# Designing a minibinder for a crystallin Greek key domain

A tyrosine one residue from the end of the chain marks this site on a beta/gamma crystallin 'Greek key' domain-containing protein from Actinopteri. Strands and loops make up most of the surrounding surface.

Target sequence: MELFEGADFADQCVEVCEDVPFLQGRGLTKNCINSLKVYGDGAWVLYEEPNFRGRMYIVERGDYSSHVEWQAQNPNIQSIRRVVNYF

Starting binder, a helical protein of 75 residues: PSPEVRRLMRELKRARREVEEAGGKDRALTMRMFRTFVKISRKAGPKVRKEIRKMRNKEIQKYPQAWREVLDELQ

Structure prediction before any mutation:
Amino acid sequence: MELFEGADFADQCVEVCEDVPFLQGRGLTKNCINSLKVYGDGAWVLYEEPNFRGRMYIVERGDYSSHVEWQAQNPNIQSIRRVVNYF
Amino acid sequence: PSPEVRRLMRELKRARREVEEAGGKDRALTMRMFRTFVKISRKAGPKVRKEIRKMRNKEIQKYPQAWREVLDELQ
């Protein structure tokens, strides 16, 4: 999965292949994710707080050009977790 | 949509009603609703998956504990 700080796949990005308890430690300069691309058949849970806490959203294979596409009110995402058996 | 997806969508409608009638207090019913969402996502094409994603994310915000338990089952 690729995570972008800007909308429409712009600005700093990071690629993740596993659970990340603290996204901002992976080279992001801000605590926000405004777009993302999910590859493969897995699903991912996005969390507003580190360590898989806070409000959560699920994303699946496809492109999400803004945080509105995963029904979030704000772009604050600080941890993610893969759902391996989702598909 | 396929006959299986149509059946699962009817099951989802019924499951959502049962959760609402229980006032969200029956964890087993709420978890069954979320398992039904997952089954639909596994079988449906992109258009139906996008449609149910919005509904599922609304229910997750209402019942985050039941959803977390379903996620634990999927790990």

Every structure, and every gain, loss or tie in binding, is a computational estimate rather than a measurement. Mutations are always in the binder, and each variant is built on and compared with the template, the best design so far.

## 1. Ser41Ala

Problem: Ser41, in helix 2, rests against the target's Tyr86 and hydrogen-bonds to it. Indicate whether Ser41Ala raises, lowers or preserves predicted binding.

Solution: It raises it greatly, and this variant becomes the template. Alanine gives up the hydrogen bond but keeps the contact, suggesting that a small nonpolar group suits the ring better than a hydroxyl.

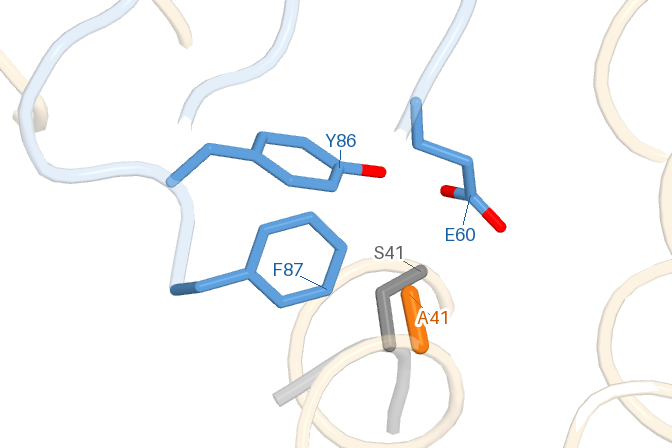
Ser41Ala near target Glu60, Tyr86 and Phe87, with the old side chain gray, the new one orange and target residues blue. In every panel, a dashed line is a polar contact in that particular model; the text counts only contacts that most of the models share.

## 2. Lys54His + Leu74Ala

Problem: Lys54 touches the target's Gln71, while Leu74, in helix 4, meets target Val83, Tyr86 and, through its backbone, Asn85. Does Lys54His + Leu74Ala weaken or strengthen modelled binding?

Solution: It weakens it sharply, and the template stays. No reliable pose emerges. Losing leucine's hydrophobic bulk may matter, though neither mutation is isolated.

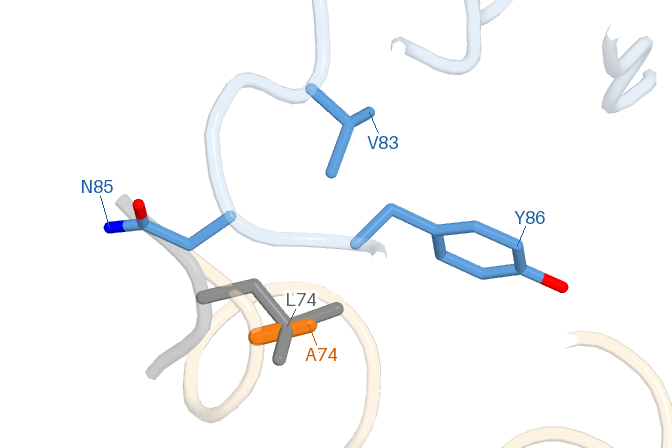
Leu74Ala near target Val83, Asn85 and Tyr86.

## 3. Arg49His + Pro64Val

Problem: Arg49, in helix 3, forms a salt bridge with target Glu60 close to target Arg61, and Pro64 grazes target Met56. Does the Arg49His + Pro64Val variant lose predicted affinity?

Solution: Yes, a great deal, and its placement is uncertain. Histidine is short and mostly neutral, so it may fail to replace the salt bridge; removing proline could also reshape helix 4.

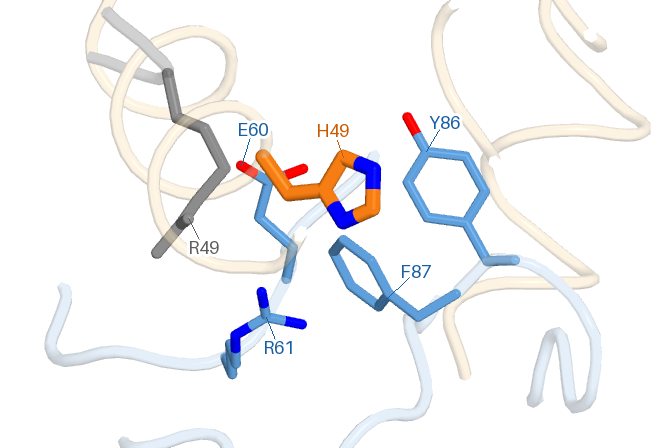
Arg49His, laid onto the earlier design's pose, near target Glu60, Arg61, Tyr86 and Phe87.

## 4. Arg42Lys + Arg49Leu + Lys54Arg

Problem: Arg42 lies against target Tyr86 and Phe87 and hydrogen-bonds to the backbone of Asn85 and Tyr86. Arg49 pairs with target Glu60, and Lys54 meets target Gln71. I'm curious whether Arg42Lys + Arg49Leu + Lys54Arg holds the target more firmly than the template does.

Solution: No, less firmly, by prediction. Lys42 keeps the aromatic contacts without the hydrogen bonds, Leu49 touches Glu60 without a charge, and Arg54 only brushes Gln71. The lost polar bonds probably outweigh what binder Arg53 gains by pairing with Glu60 and binder Ile60 by meeting target Met56.

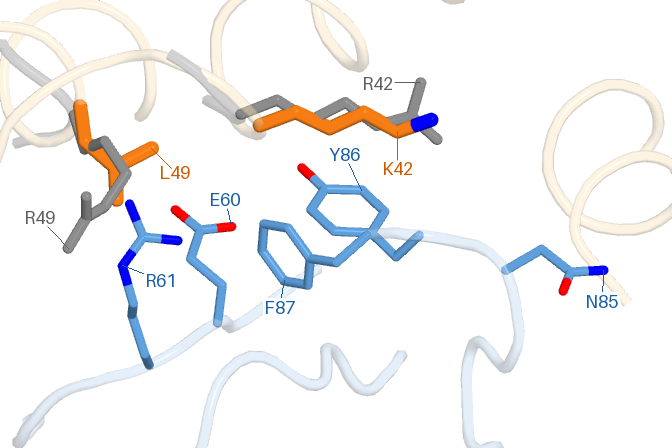
Arg42Lys and Arg49Leu near target Glu60, Arg61, Asn85, Tyr86 and Phe87.

## 5. Ile60Leu

Problem: Binder Ile60, in helix 3, lightly touches target Met56 and Ile58. Assess whether Ile60Leu is likely to gain or lose affinity.

Solution: It is predicted to lose affinity, so isoleucine stays. Leucine makes fuller contact with both residues, so the contacts do not explain the loss.

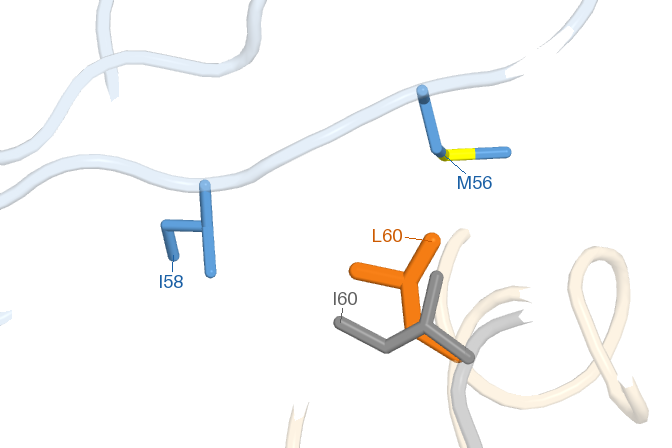
Ile60Leu near target Met56 and Ile58.

## 6. Arg49Lys + Ile60Leu

Problem: Arg49 pairs with target Glu60, and binder Ile60 skims target Met56 and Ile58. Should Arg49Lys + Ile60Leu be avoided?

Solution: Yes, computed binding drops steeply, with no dependable pose. Ile60Leu alone costs less, hinting that lysine's charge cannot fully replace arginine's broader, longer-reaching head group.

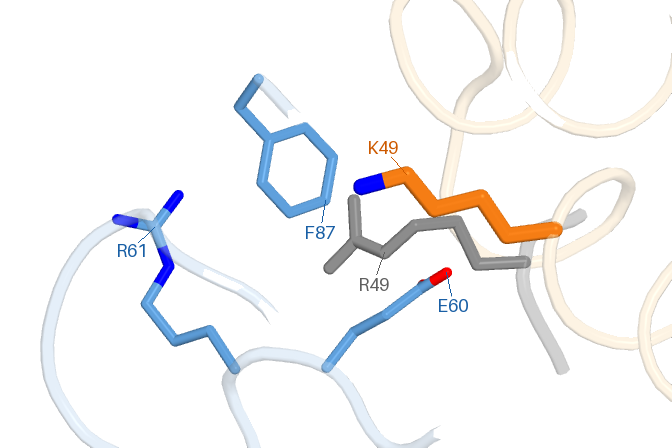
Arg49Lys near target Glu60, Arg61 and Phe87.

## 7. Ala41Trp + Lys54Ser + Leu74Thr

Problem: Ala41 and Leu74 both touch target Tyr86, Leu74 also meets Val83 and Asn85, and Lys54 meets target Gln71. Indicate whether Ala41Trp + Lys54Ser + Leu74Thr raises, lowers or preserves predicted binding.

Solution: It lowers it greatly and leaves the pose unresolved. Tryptophan may crowd Tyr86, and threonine offers less nonpolar surface than leucine, but their effects cannot be separated.

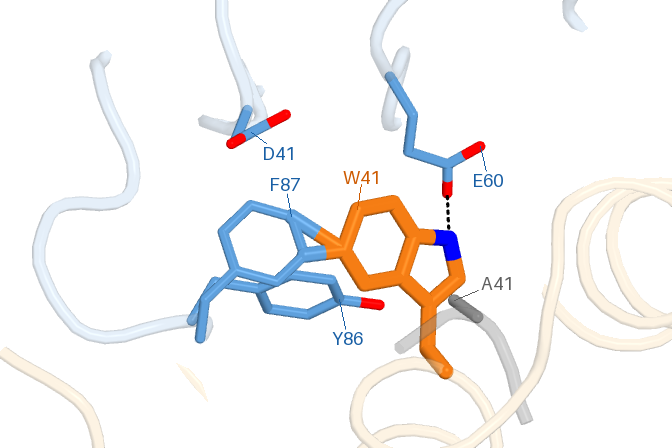
Ala41Trp near target Asp41, Glu60, Tyr86 and Phe87.

## 8. Arg56Lys + Gln61Phe + Pro64Val

Problem: Arg56 contacts target Ile58, Glu60 and Tyr86, Gln61 hydrogen-bonds to the backbone of target Met56, and Pro64 grazes that methionine. Does Arg56Lys + Gln61Phe + Pro64Val weaken or strengthen modelled binding?

Solution: It weakens it severely, and no arrangement can be trusted. One possible cause is that phenylalanine cannot supply glutamine's hydrogen bond.

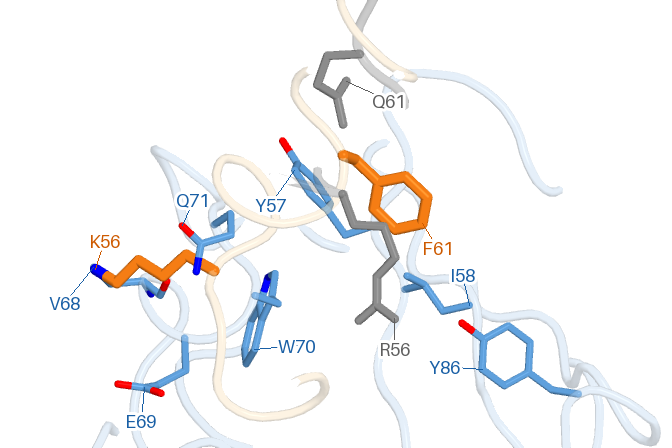
Gln61Phe and Arg56Lys, laid onto the earlier design's pose, near target Tyr57, Ile58, Gln71 and Tyr86.

## 9. Arg49Lys + Ile60Phe + Gln61Asn

Problem: Arg49 pairs with target Glu60, while binder Ile60 and Gln61 both reach target Met56. Does the Arg49Lys + Ile60Phe + Gln61Asn variant lose predicted affinity?

Solution: Yes, heavily, and it has no credible pose. Asparagine may be too short to reach the target backbone, though the other two mutations are also suspects.

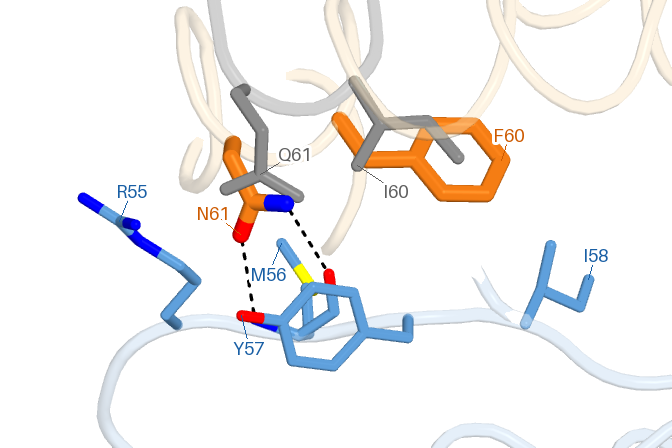
Gln61Asn and Ile60Phe near target Arg55, Met56, Tyr57 and Ile58.

## 10. Arg53Asn + Lys54Ser + Ile60Met

Problem: Arg53 bonds to target Tyr64 and Glu69, Lys54 meets target Gln71, and Ile60 skims target Met56 and Ile58. I would appreciate your insight on whether Arg53Asn + Lys54Ser + Ile60Met binds more firmly than the template.

Solution: No, far less firmly in the prediction, with the pose in doubt. Shortening two positively charged side chains plausibly costs both reach and charge pairing.

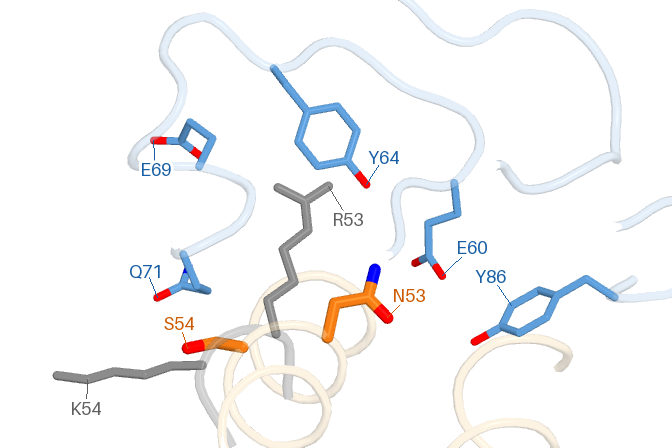
Arg53Asn and Lys54Ser, laid onto the earlier design's pose, near target Glu60, Tyr64, Glu69, Gln71 and Tyr86.

## 11. Lys54His + Arg68His

Problem: Lys54 rests against target Gln71, and Arg68, in helix 4, against target Met56. Assess whether Lys54His + Arg68His is likely to gain or lose affinity.

Solution: A large loss is expected, and the binder cannot be placed reliably. Compact rings may be poor substitutes for these long, flexible side chains.

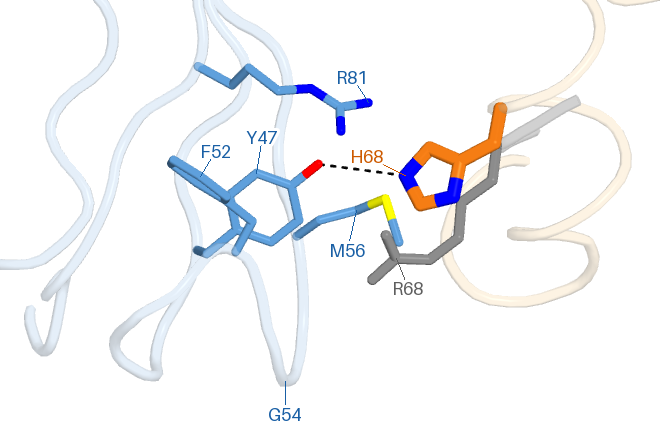
Arg68His near target Tyr47, Phe52, Gly54, Met56 and Arg81.

## 12. Arg68Trp + Leu74Tyr + Gln75Val

Problem: Arg68 touches target Met56, Leu74 meets target Val83, Asn85 and Tyr86, and Gln75 hydrogen-bonds to the backbone of target Arg82. Should Arg68Trp + Leu74Tyr + Gln75Val be avoided?

Solution: Yes, predicted binding falls sharply and no pose is convincing. The aromatics may not fit, and valine's side chain cannot hydrogen-bond.

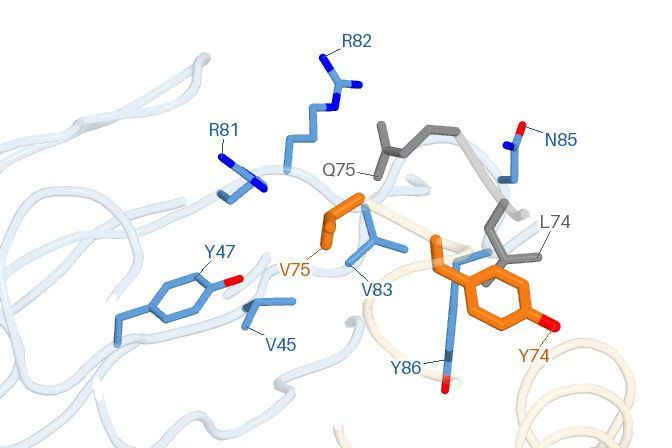
Leu74Tyr and Gln75Val near target Arg81, Arg82, Val83, Asn85 and Tyr86.

## 13. Ala41His

Problem: Ala41 sits against target Tyr86. Indicate whether Ala41His raises, lowers or preserves computed binding.

Solution: It lowers it greatly, so alanine stays. Histidine touches target Glu60 and Phe87 as well as Tyr86, but binder Arg49 loses its salt bridge to Glu60. The larger ring seems to intrude on that pairing.

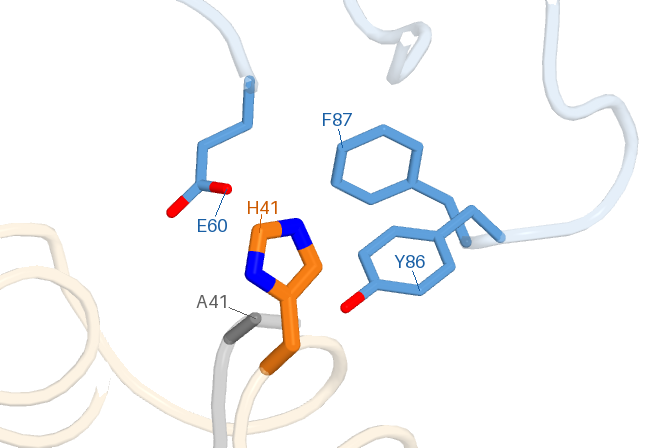
Ala41His near target Glu60, Tyr86 and Phe87.

## 14. Lys54Gln + Gln61Glu

Problem: Lys54 meets target Gln71, and Gln61 hydrogen-bonds to the backbone of target Met56. Does Lys54Gln + Gln61Glu weaken or strengthen modelled binding?

Solution: It weakens it. Gln54 only brushes Gln71, and Glu61 grazes target Tyr57 without the hydrogen bond, probably because a carboxylate cannot donate to a backbone carbonyl.

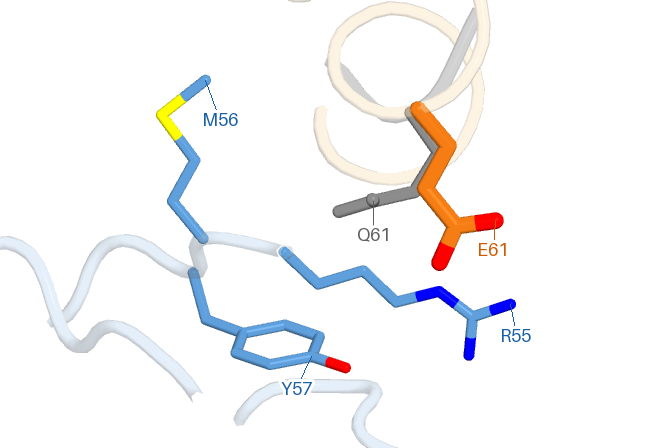
Gln61Glu near target Arg55, Met56 and Tyr57.

## 15. Arg17Lys + Arg56Leu

Problem: Arg17, in helix 1, has no lasting target contact. Arg56 lies against target Ile58, pairs with Glu60 and hydrogen-bonds to Tyr86. Does the Arg17Lys + Arg56Leu variant lose predicted affinity?

Solution: No, it gains a great deal and becomes the template. Lys17 stays off the interface, and Leu56 only grazes Ile58 and Tyr86. However, binder Arg53 now lies along target Ile58, Val59 and Glu60, and binder Arg49 is no longer close to the like charge of target Arg61. Leucine may relieve a crowd of arginines, although the mutations are not tested separately.

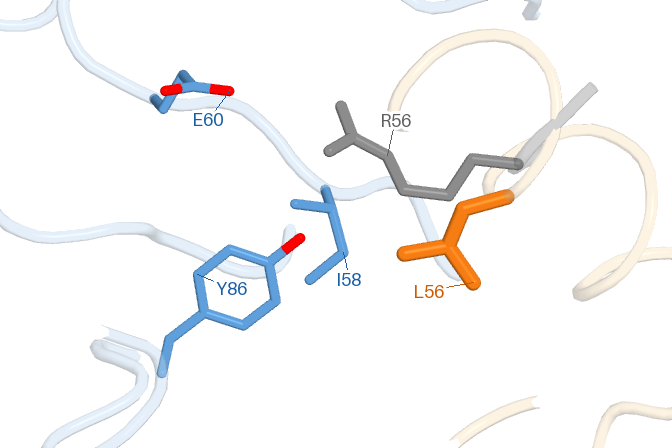
Arg56Leu near target Ile58, Glu60 and Tyr86.

## 16. Ala41Phe + Asn57Ser

Problem: Ala41 touches target Tyr86, while Asn57 meets target Tyr57 and hydrogen-bonds to Gln71 and the Ile58 backbone. I'm curious whether Ala41Phe + Asn57Ser holds the target more firmly than the template does.

Solution: No, much less firmly, as modelled. Phe41 still touches Tyr86, but Ser57 only touches Gln71, without hydrogen bonds. Binder Val38 leaves Tyr86, and Arg53 draws back from target Val59 and Glu60. Added bulk and lost bonds may both contribute.

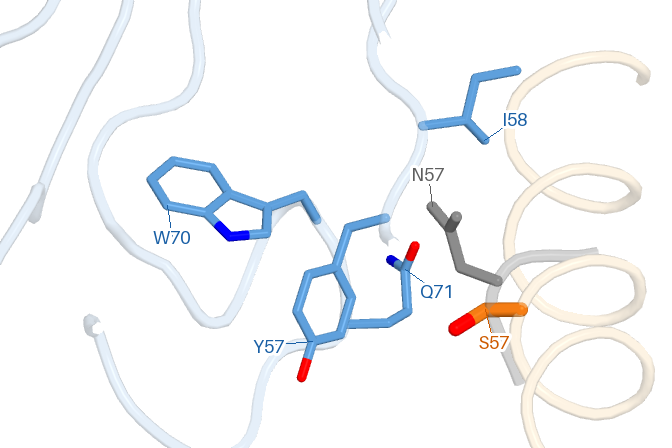
Asn57Ser near target Tyr57, Ile58, Trp70 and Gln71.

## 17. Glu59Ala + Lys62Leu + Asp72Glu

Problem: Glu59 and Lys62, in helix 3, and Asp72, in helix 4, make no persistent target contact in this template. Assess whether Glu59Ala + Lys62Leu + Asp72Glu is likely to gain or lose affinity.

Solution: It is predicted to gain affinity, and it becomes the template. Glu72 forms a salt bridge with target Arg81, plausibly thanks to its extra length, and binder Leu56 settles against target Tyr86. Ala59 and Leu62 remain off the interface but could help stabilize their helix, so the credit is uncertain.

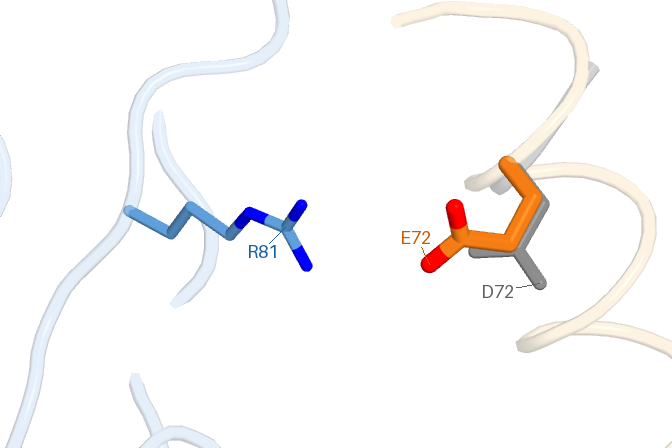
Asp72Glu near target Arg81.

## 18. Arg42Val + Gln61Met + Leu71Met

Problem: Arg42 engages target Asn85, Tyr86 and Phe87, Gln61 meets target Tyr57 and the Met56 backbone, and Leu71 covers target Val45 and Val83. Should Arg42Val + Gln61Met + Leu71Met be avoided?

Solution: Yes, computed binding drops greatly. Val42 merely brushes the aromatics, Met61 keeps only Tyr57, and Met71 only Val45. Binder Asn57 gains contact with target Ile58, but Leu56 leaves Tyr86. The vanished hydrogen bonds to the target backbone are a likely cost.

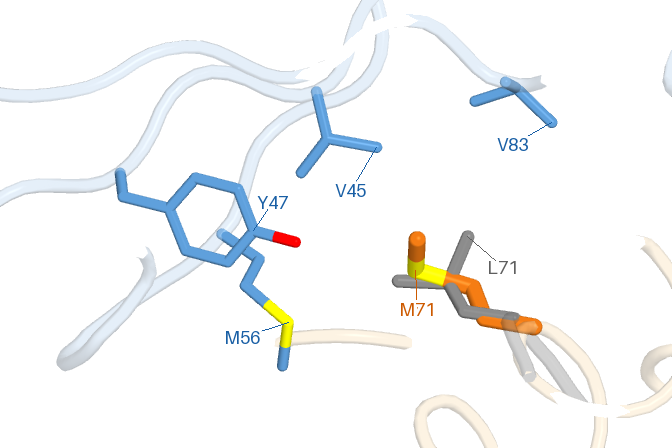
Leu71Met near target Val45, Tyr47, Met56 and Val83.

## 19. Ala41Val + Arg53Asn

Problem: Ala41 touches target Tyr86, while Arg53 lies along target Ile58 and Val59, pairs with Glu60 and hydrogen-bonds to Tyr64. Indicate whether Ala41Val + Arg53Asn raises, lowers or preserves predicted binding.

Solution: It lowers it, and the template stays. Val41 adds target Phe87, Asn53 hydrogen-bonds to Glu60 and Tyr86, and binder Asn57 gains contact with Ile58. These apparently cannot offset the lost arginine contacts and the loosening of binder Val38 and Arg42 from the Tyr86 ring.

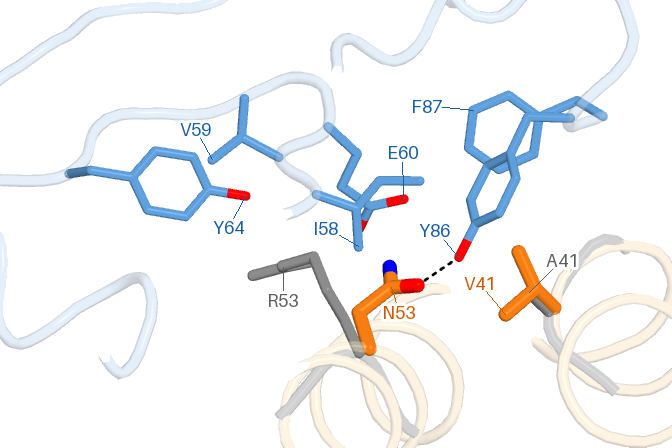
Arg53Asn and Ala41Val near target Ile58, Val59, Glu60, Tyr64, Tyr86 and Phe87.

## What the target wants

The best design is variant 17, which carries Arg17Lys + Ser41Ala + Arg56Leu + Glu59Ala + Lys62Leu + Asp72Glu. It is predicted to bind far better than the start, with a confidently modelled interface.

Final sequence: PSPEVRRLMRELKRARKEVEEAGGKDRALTMRMFRTFVKIARKAGPKVRKEIRKMLNKAIQLYPQAWREVLEELQ

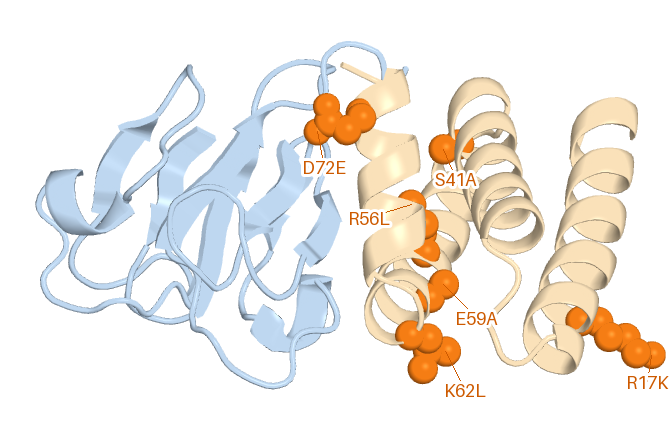
The final complex, with the target pale blue, the binder pale orange and side chains that differ from the start as orange spheres.

Around the target's Tyr86, the predictions favor nonpolar contact from binder Val38, Ala41 and Leu56, with Arg42 bonding to the target backbone. Position 41 does best small and nonpolar: every larger replacement, alone or in combination, fares worse.

They favor binder Arg49 and Arg53 facing target Glu60, and Glu72 facing target Arg81. The amides of binder Asn57, Gln61 and Gln75 bond to the target backbone, as does Arg68, while Lys54 meets target Gln71. Hydrophobic cover comes from binder Ile60 and Trp67 over target Met56, and from Leu71 and Leu74 over target Val83.

The predictions disfavor bulk at binder position 41, leucine at 60, and the loss of these salt bridges or backbone-directed hydrogen bonds, though that last evidence comes mostly from combined mutations. Extra contact alone is no guarantee of better predicted binding.